Scientist: A tryptophan flanked by lysines stands out at this site on a Lactobacillus transposase, and we have a 74-residue minibinder against it.

The target is: MPTRLKKDIINYFKRFPITVRNKVKTVTMDLNYYYDIMAKELFPNAQVILDRFHIVQMLNRSFNSCRIQEMKKHKKGSWEYNLLKYYWKLYLKPFDDLEKVKPCYQSRLKDTLTQEQIVADGLSLNNELENTYNLMQDISKALKDRDTKKLRSLI

The starting binder is: MTKFGKFALRFLKLIANDPSVSSEEIGNIGITLGMEADKESIKKMIKELKEAKKKNPDDLLIEQALEYNEDKLQ

Modelled complex:
């Protein structure tokens, strides 16, 4: 694993609140030992691929934990509950891939919304959810720009 | 199966049978592996996720991991 890439990722994380960084740090420590043992058995030269997987998994875990905790604060069938339960895949998409122009009727929300609007409404329910989403988007873009296509060709 | 797909399937099998790994973590890892895995690997991962769902019938993240991976085969 390149020391420079690891340092760059750590420095990028320091831009975010300590509560978000602590969740990220804990997940990485808990999985690194288990992950390293298995990865070295299966893919002796796949360390860069595995580091990118760890980062994405850590972000998804943090977001989904926050999403489900916020969801449970709301009555089943409510607008807030439905935004977080049934539209969960939209939060995992890159922001640029969200439909922004053509709204569609959403029966679970009783409203006509674009995918971008659905995501914005869901994120408005919780500041930490929005902060985690923005971190996910920033890191995913940074990883893509640093040659995610090259990394994928190696697996 | 791709090299990543082989890794994904073996990792999913390992964590799904580890009693120290929470059902929520199995679900989260299942989603993340499905984002990158090839369709052949996903077919096999769905089998593992269905077994995990039997053991954890009320876990939302395992349910969502199964849904995510099944949608990839569309």
């Amino acid at each position: 694993m390149p020391t420079r890439l690891k340092k760059d990722i750590i420095n990028y994380f320091k831009r975010f609140p300590i509560t978000v960084r602590n969740k990220v740090k804990t997940v990485t420590m808990d999985l690194n030992y288990y992950y390293d043992i298995m990865a070295k058995e299966l893919f002796p030269n796949a360390q860069v691929i595995l580091d990118r997987f760890h980062i994405v998994q850590m972000l998804n875990r943090s977001f989904n934990s926050c999403r489900i905790q916020e969801m449970k604060k709301h009555k089943k069938g409510s607008w807030e509950y439905n935004l977080l339960k049934y539209y969960w895949k939209l939060y995992l998409k890159p922001f640029d891939d969200l439909e922004k122009v053509k709204p569609c009727y959403q029966s679970r929300l009783k409203d006509t919304l674009t995918q971008e609007q659905i995501v914005a409404d869901g994120l408005s329910l919780n500041n930490e959810l929005e902060n985690t989403y923005n971190l996910m988007q920033d890191i995913s873009k940074a990883l893509k720009d640093r040659d995610t296509k090259k990394l994928r060709s190696l697996i | 199966m791709t090299k990543f797909g082989k890794f994904a399937l073996r990792f999913l099998k390992l964590i799904a049978n580890d009693p120290s790994v929470s059902s929520e973590e199995i679900g989260n890892i299942g989603i993340t592996l499905g984002m990158e895995a090839d369709k052949e690997s996903i077919k096999k991962m769905i089998k593992e996720l269905k077994e995990a769902k039997k053991k954890n019938p009320d876990d939302l993240l395992i349910e969502q991991a199964l849904e995510y991976n099944e949608d990839k085969l569309q």

How do they meet?

Colleague: Every structure and outcome here is a computational prediction about the interface, not a measurement. That tryptophan is target Trp88, and binder helix 4 lies against it and the neighbouring Lys89. Binder helix 2 follows the target helix from Phe53 to Asn64, while helix 1 covers target Tyr34, Met38 and Phe43. Each variant is compared with its parent, the best design so far.

Scientist: What does L61N do in helix 4?

Colleague: It is expected to reduce affinity sharply. Binder Leu61 rests against target Asn64 and Ile68, and with asparagine there the binder cannot be placed reliably. A polar amide is probably a poor replacement for the hydrocarbon covering that isoleucine.

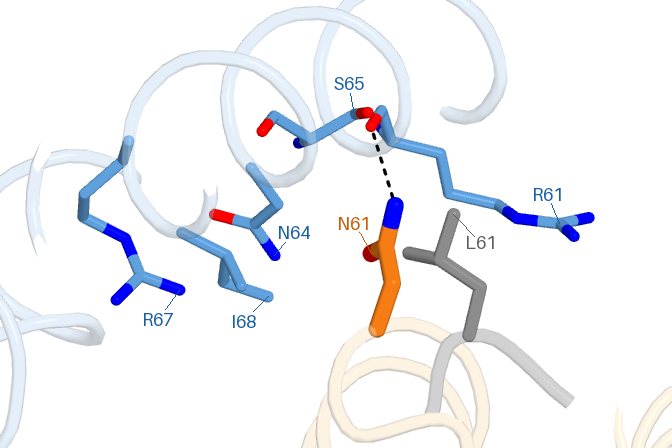
L61N is shown near target Asn64, Arg67 and Ile68, with the old side chain gray, the new one orange and target residues blue. Each close-up shows one of several predicted models, with close polar atoms joined by dashes; the discussion ignores those that don't recur across predictions.

Scientist: What about K3R, D18S and E25Q together?

Colleague: That variant scores far below the parent. Originally, binder Lys3 touches target Phe43, loop residue Asp18 hydrogen-bonds to target Tyr34, and Glu25 engages target Gln57 and Arg61. The new binding mode is uncertain. Losing the charge that pairs with the target arginine could matter, but no substitution is isolated.

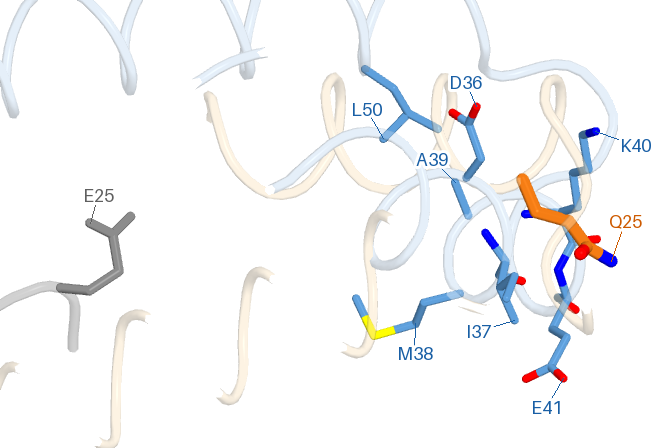
E25Q is overlaid on the parent's pose, with target Asp36, Met38 and Lys40 among the residues drawn.

Scientist: And E25A with E36Q and Q64H?

Colleague: The predicted effect is negative. Binder Ala25 only grazes target Arg61, giving up the salt bridge and the bond to Gln57. Binder Gln36 gains faint contact with target Arg52 and Phe53. Binder His64 keeps a bond to target Arg67 and adds one to Trp88, but loses the Lys85 backbone. Any of these losses might contribute.

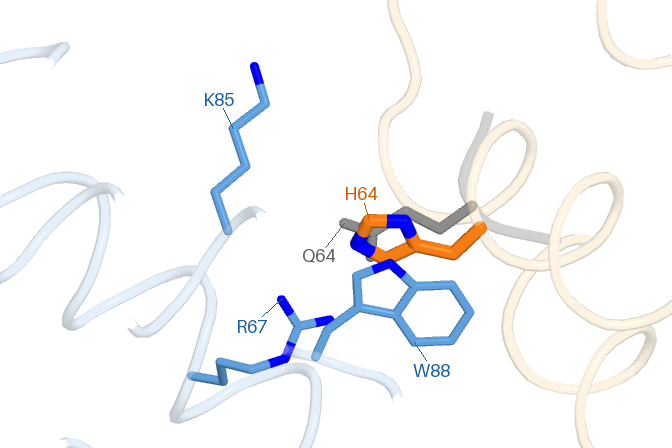
Q64H is shown with target Arg67, Lys85 and Trp88.

Scientist: How do L14D, N28A and T32V fare?

Colleague: They are predicted to be very damaging, leaving no dependable placement. In the parent, Leu14 lies against target Tyr34, Asn28 hydrogen-bonds to target Asn64, and Thr32 bonds to target Gln57 and Asn60. The variant puts charge at a hydrophobic contact and strips those bonding groups from helix 2, and either could be responsible.

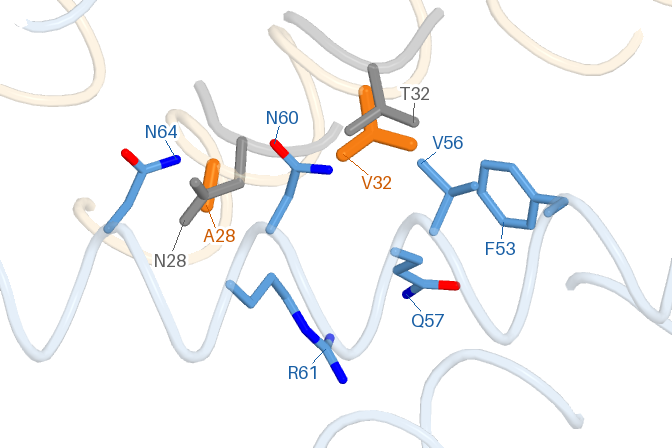
T32V and N28A appear beside target Phe53, Gln57, Asn60 and Asn64.

Scientist: What happens with L60Y in helix 4?

Colleague: It scores below the parent. Binder Leu60 nestles against target Ile68 and Met71, whereas the tyrosine variant has no clear docking position. This patch may suit a compact aliphatic group better than a long ring with a polar tip.

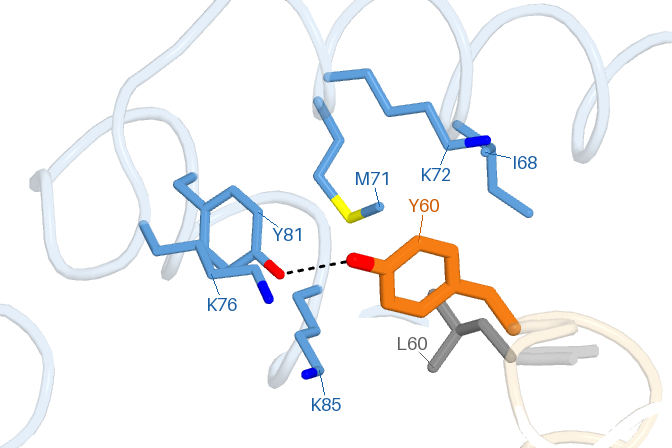
L60Y is drawn with target Ile68, Met71 and Tyr81.

Scientist: And R10Y in helix 1?

Colleague: The predicted effect is strongly negative. Binder Arg10 only brushes target Met38, yet tyrosine leaves the whole arrangement uncertain. That faint contact does not explain so large a change.

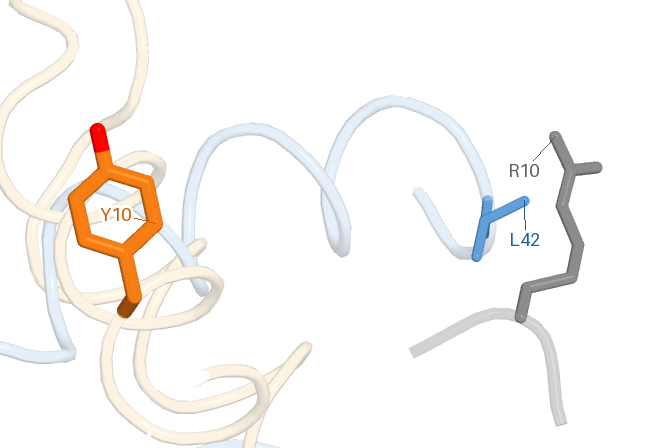
R10Y is superimposed on the parent's pose near target Leu42.

Scientist: What does the loop substitution N56H do?

Colleague: It is expected to enhance affinity, and His56 is carried forward. Neither side chain stays in contact with the target. Elsewhere, binder Tyr68 gains contact with target Leu92, so the loop may influence how helix 4 sits, though that is only an inference.

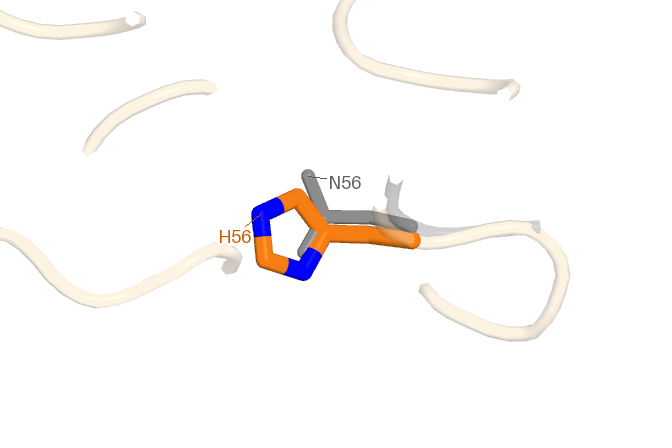
N56H is shown with no target residue close enough to draw.

Scientist: On that parent, how does I29T in helix 2 behave?

Colleague: It is predicted to be tolerated, scoring about the same, and is not retained. Threonine turns a packing contact with target Gln57 into a hydrogen bond. Binder Asn28 gains bonds to the target backbone, but binder Thr32 loses its bond to target Gln57, so gains and losses may cancel.

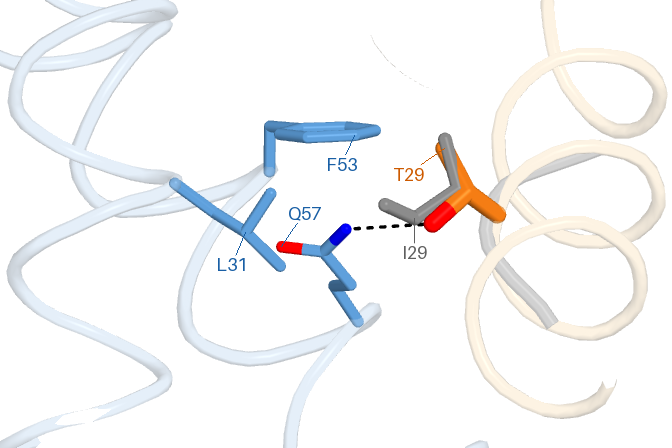
I29T appears with target Leu31, Phe53 and Gln57.

Scientist: What about Q64D in helix 4?

Colleague: It scores far below the parent. Binder Gln64 hydrogen-bonds to target Arg67 and the Lys85 backbone while leaning on Trp88. Aspartate keeps the ring contact and forms salt bridges with both basic residues, but loses the backbone bond. Being shorter and unable to donate a hydrogen bond apparently costs more than the charge pairing returns.

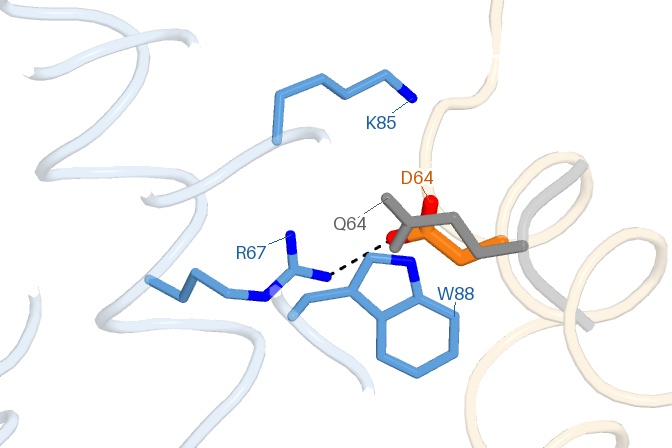
Q64D is shown among target Arg67, Lys85 and Trp88.

Scientist: And F11H in helix 1?

Colleague: The predicted effect is positive, and this becomes the parent. Binder Phe11 touches target Tyr35, Met38 and Phe53, of which the smaller, more polar histidine keeps only Tyr35. Binder Phe4 also gains target Ile49. Helix 1 may settle differently, but the contacts do not clearly explain the improvement.

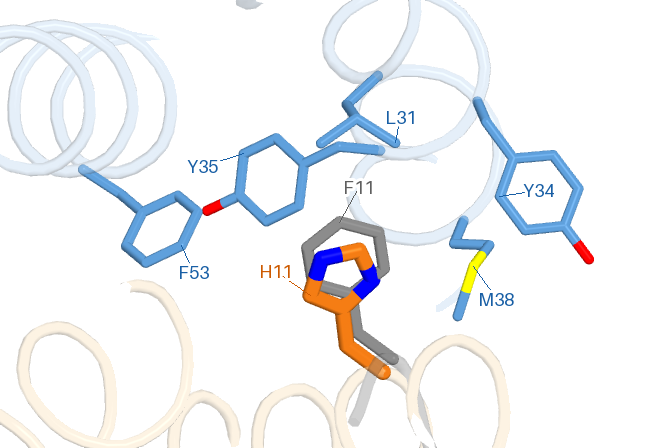
F11H is drawn with target Tyr34, Tyr35, Met38 and Phe53.

Scientist: What does I15V do, a turn further along?

Colleague: Predicted affinity is essentially unchanged, so the parent stays. Neither side chain holds a contact with the target, which may be why trimming a carbon matters little. Binder Tyr68 gains target Lys89, while binder Phe4 loses target Phe53.

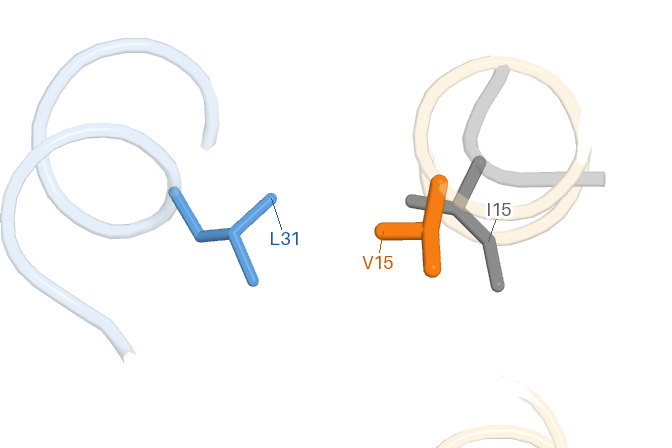
I15V is shown with target Leu31.

Scientist: How about K3E, E25D and I29T together?

Colleague: They are predicted to be advantageous, and all are carried forward. Binder position 3 gives up target Phe43. Binder Asp25 keeps the salt bridge to target Arg61 but loses target Gln57, which now bonds to binder Thr29. The binder shifts, moving its Phe4 from target Ile49 to Leu31 and its Phe7 from target Phe43 to Phe53. I29T alone is neutral on an earlier parent, and no single substitution can take the credit here.

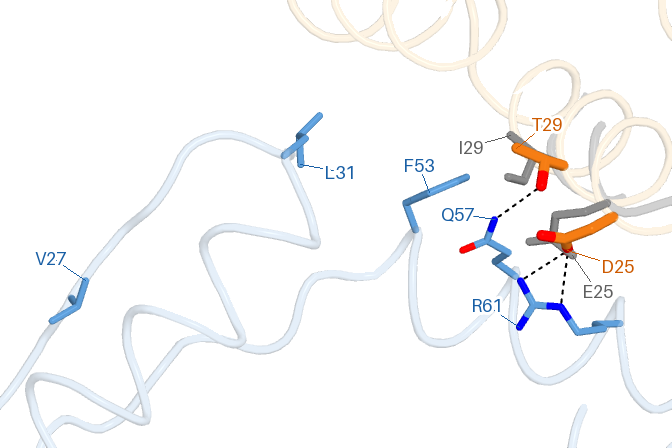
E25D and I29T appear with target Leu31, Phe53, Gln57 and Arg61.

Scientist: What does Q64E do on this parent?

Colleague: It is expected to reduce affinity. Glutamate pairs with target Arg67 and stays against Trp88, but the bond to the Lys85 backbone disappears again. Since glutamate matches glutamine's length, the missing amide donor is the likelier cause.

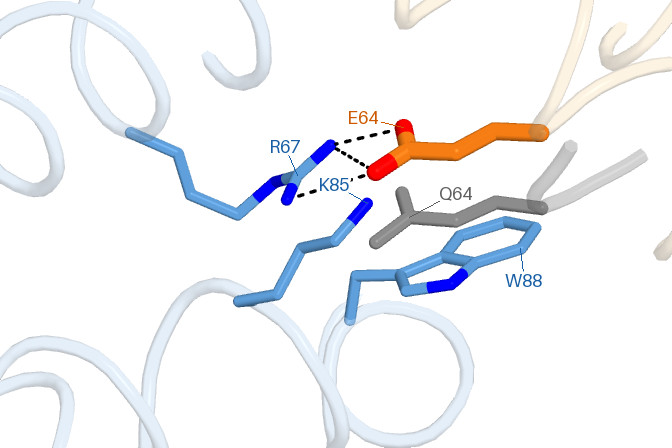
Q64E is drawn beside target Arg67, Lys85 and Trp88.

Scientist: And D25E with T32K and E67I?

Colleague: This variant scores far below the parent and cannot be positioned with confidence. In the parent, Asp25 pairs with target Arg61, Thr32 fits against target Phe53, Val56 and Gln57, and binder Glu67 pairs with target Lys89. Lysine could crowd the threonine's site, and isoleucine cannot form a salt bridge, but their effects are inseparable.

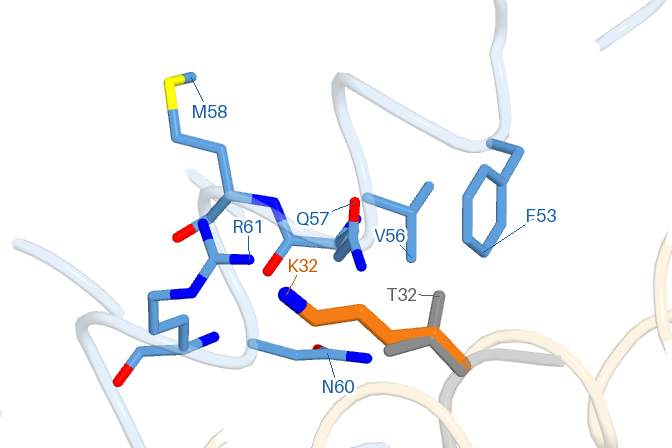
T32K is overlaid on the parent's pose near target Phe53, Val56, Gln57 and Asn60.

Scientist: What about T29E alone?

Colleague: It is predicted to be very damaging. Glutamate keeps the hydrogen bond to target Gln57 and adds a salt bridge to Arg61, while binder Phe4 loses target Leu31. The local contacts do not explain the drop, although a second acid near binder Asp25 might be costly.

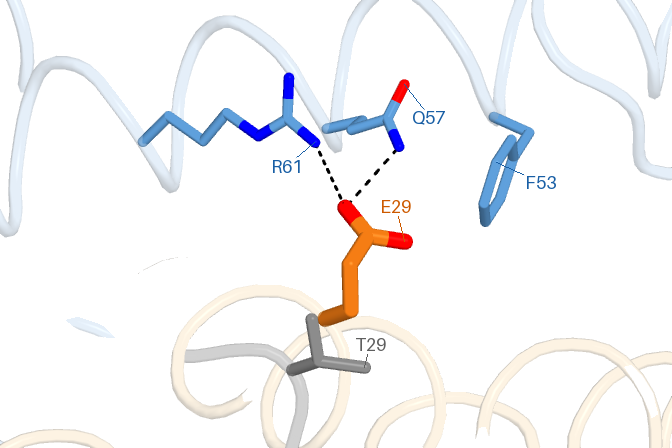
T29E is shown with target Phe53, Gln57 and Arg61.

Scientist: How does Y68R in helix 4 fare?

Colleague: The predicted effect is large and negative. Both side chains lie against target Trp88, and binder Phe4 again loses target Leu31. An aromatic ring may suit that surface better than a positive charge close to target Lys89.

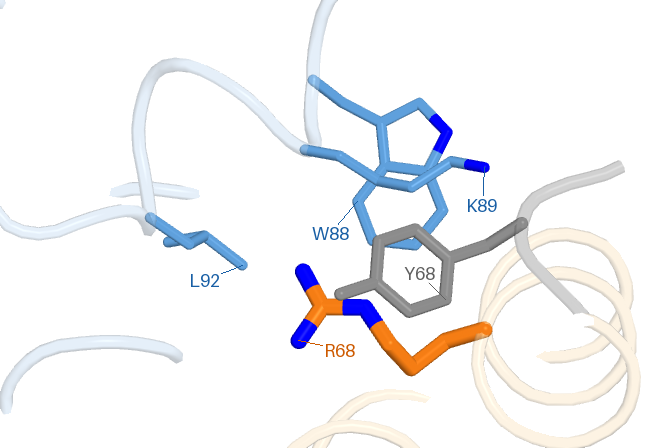
Y68R appears beside target Trp88, Lys89 and Leu92.

Scientist: What happens with F4I, F7W and E67D?

Colleague: They are expected to reduce affinity greatly. Binder Ile4 loses target Leu31. Binder Trp7 keeps target Phe53 but trades Leu31 for Thr28 and Met29, bonding to the latter's backbone. Binder Asp67 preserves glutamate's contacts. Uncovering the target leucine is a plausible cause, though nothing isolates it.

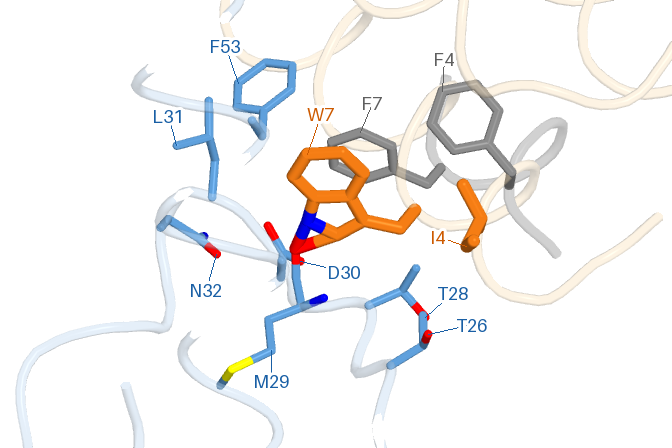
F7W and F4I are drawn with target Thr28, Met29, Leu31 and Phe53.

Scientist: And N28Q in helix 2?

Colleague: It scores far below the parent. Binder Asn28 hydrogen-bonds to target Asn64 and to the backbone of Gln57 and Arg61. Glutamine keeps the first bond but loses those to the backbone, and binder Thr32 switches its bond from target Asn60 to Gln57. The extra methylene probably carries the amide out of register.

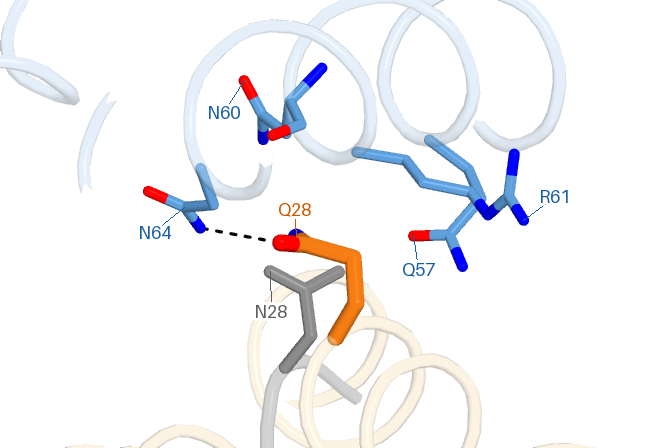
N28Q is shown among target Gln57, Asn60, Arg61 and Asn64.

Scientist: What about T32L, E67F and Y68W?

Colleague: The combination is predicted to be severely damaging, with no trustworthy binding mode. It removes the hydroxyl that bonds to target Asn60 and the acid that pairs with target Lys89, and enlarges the ring against target Trp88. Lost polar contacts or added bulk could each be responsible.

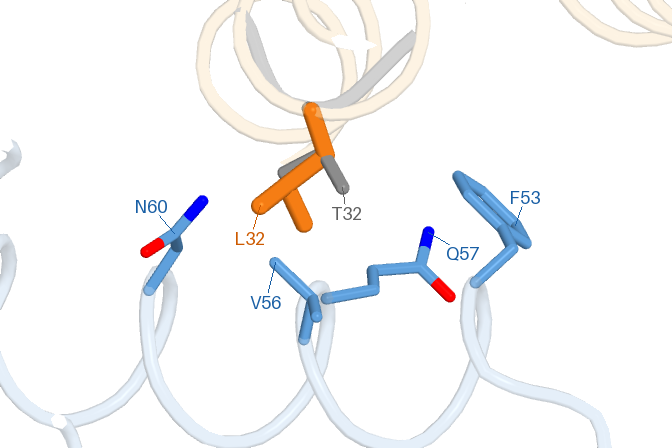
T32L is superimposed on the parent's pose beside target Phe53, Val56, Gln57 and Asn60.

Scientist: Which design comes out best overall?

Colleague: The one carrying K3E, F11H, E25D, I29T and N56H. It scores far above the starting binder, and its interface is predicted with confidence.

Its sequence is: MTEFGKFALRHLKLIANDPSVSSEDIGNTGITLGMEADKESIKKMIKELKEAKKKHPDDLLIEQALEYNEDKLQ

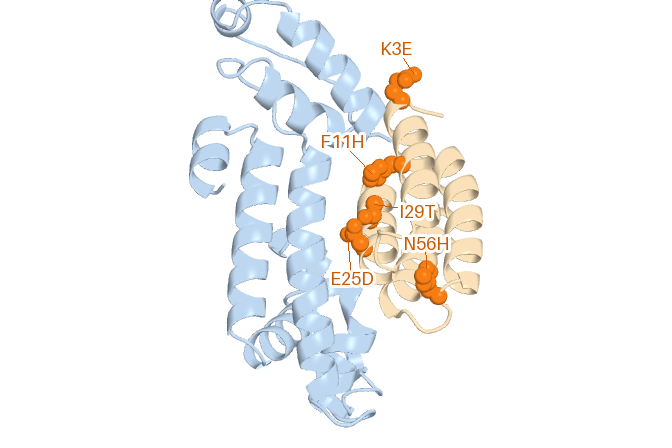
The final complex has the target in pale blue and the binder in pale orange, with side chains that differ from the start as orange spheres.

Scientist: So what does this target want from a binder?

Colleague: Along helix 2, the predictions favor short polar side chains: Asp25 for target Arg61, Asn28 for the target backbone and Asn64, Thr29 for target Gln57, and Thr32 for target Asn60. The evidence for positions 25 and 32 comes only from combined substitutions, and isoleucine also serves at 29 in an earlier parent.

On helix 4, they favor leucines at 60 and 61 over the patch around target Ile68, a glutamine at 64 that reaches the target Lys85 backbone, and tyrosine at 68 against target Trp88. Binder Glu67 and Asp71 supply negative charge for target Lys89. On helix 1, the best model uses the rings of Phe4, Phe7 and His11 to cover target Leu31 and Phe53. Histidine is also favored at loop position 56, without a direct contact.

The predictions argue against acids at binder positions 29 and 64, even when they add salt bridges. They also disfavor a longer amide at 28, asparagine at 61, arginine at 68, and tyrosine at 10 or 60. Here, side-chain length and hydrogen-bond geometry appear to count for more than an extra charge pair.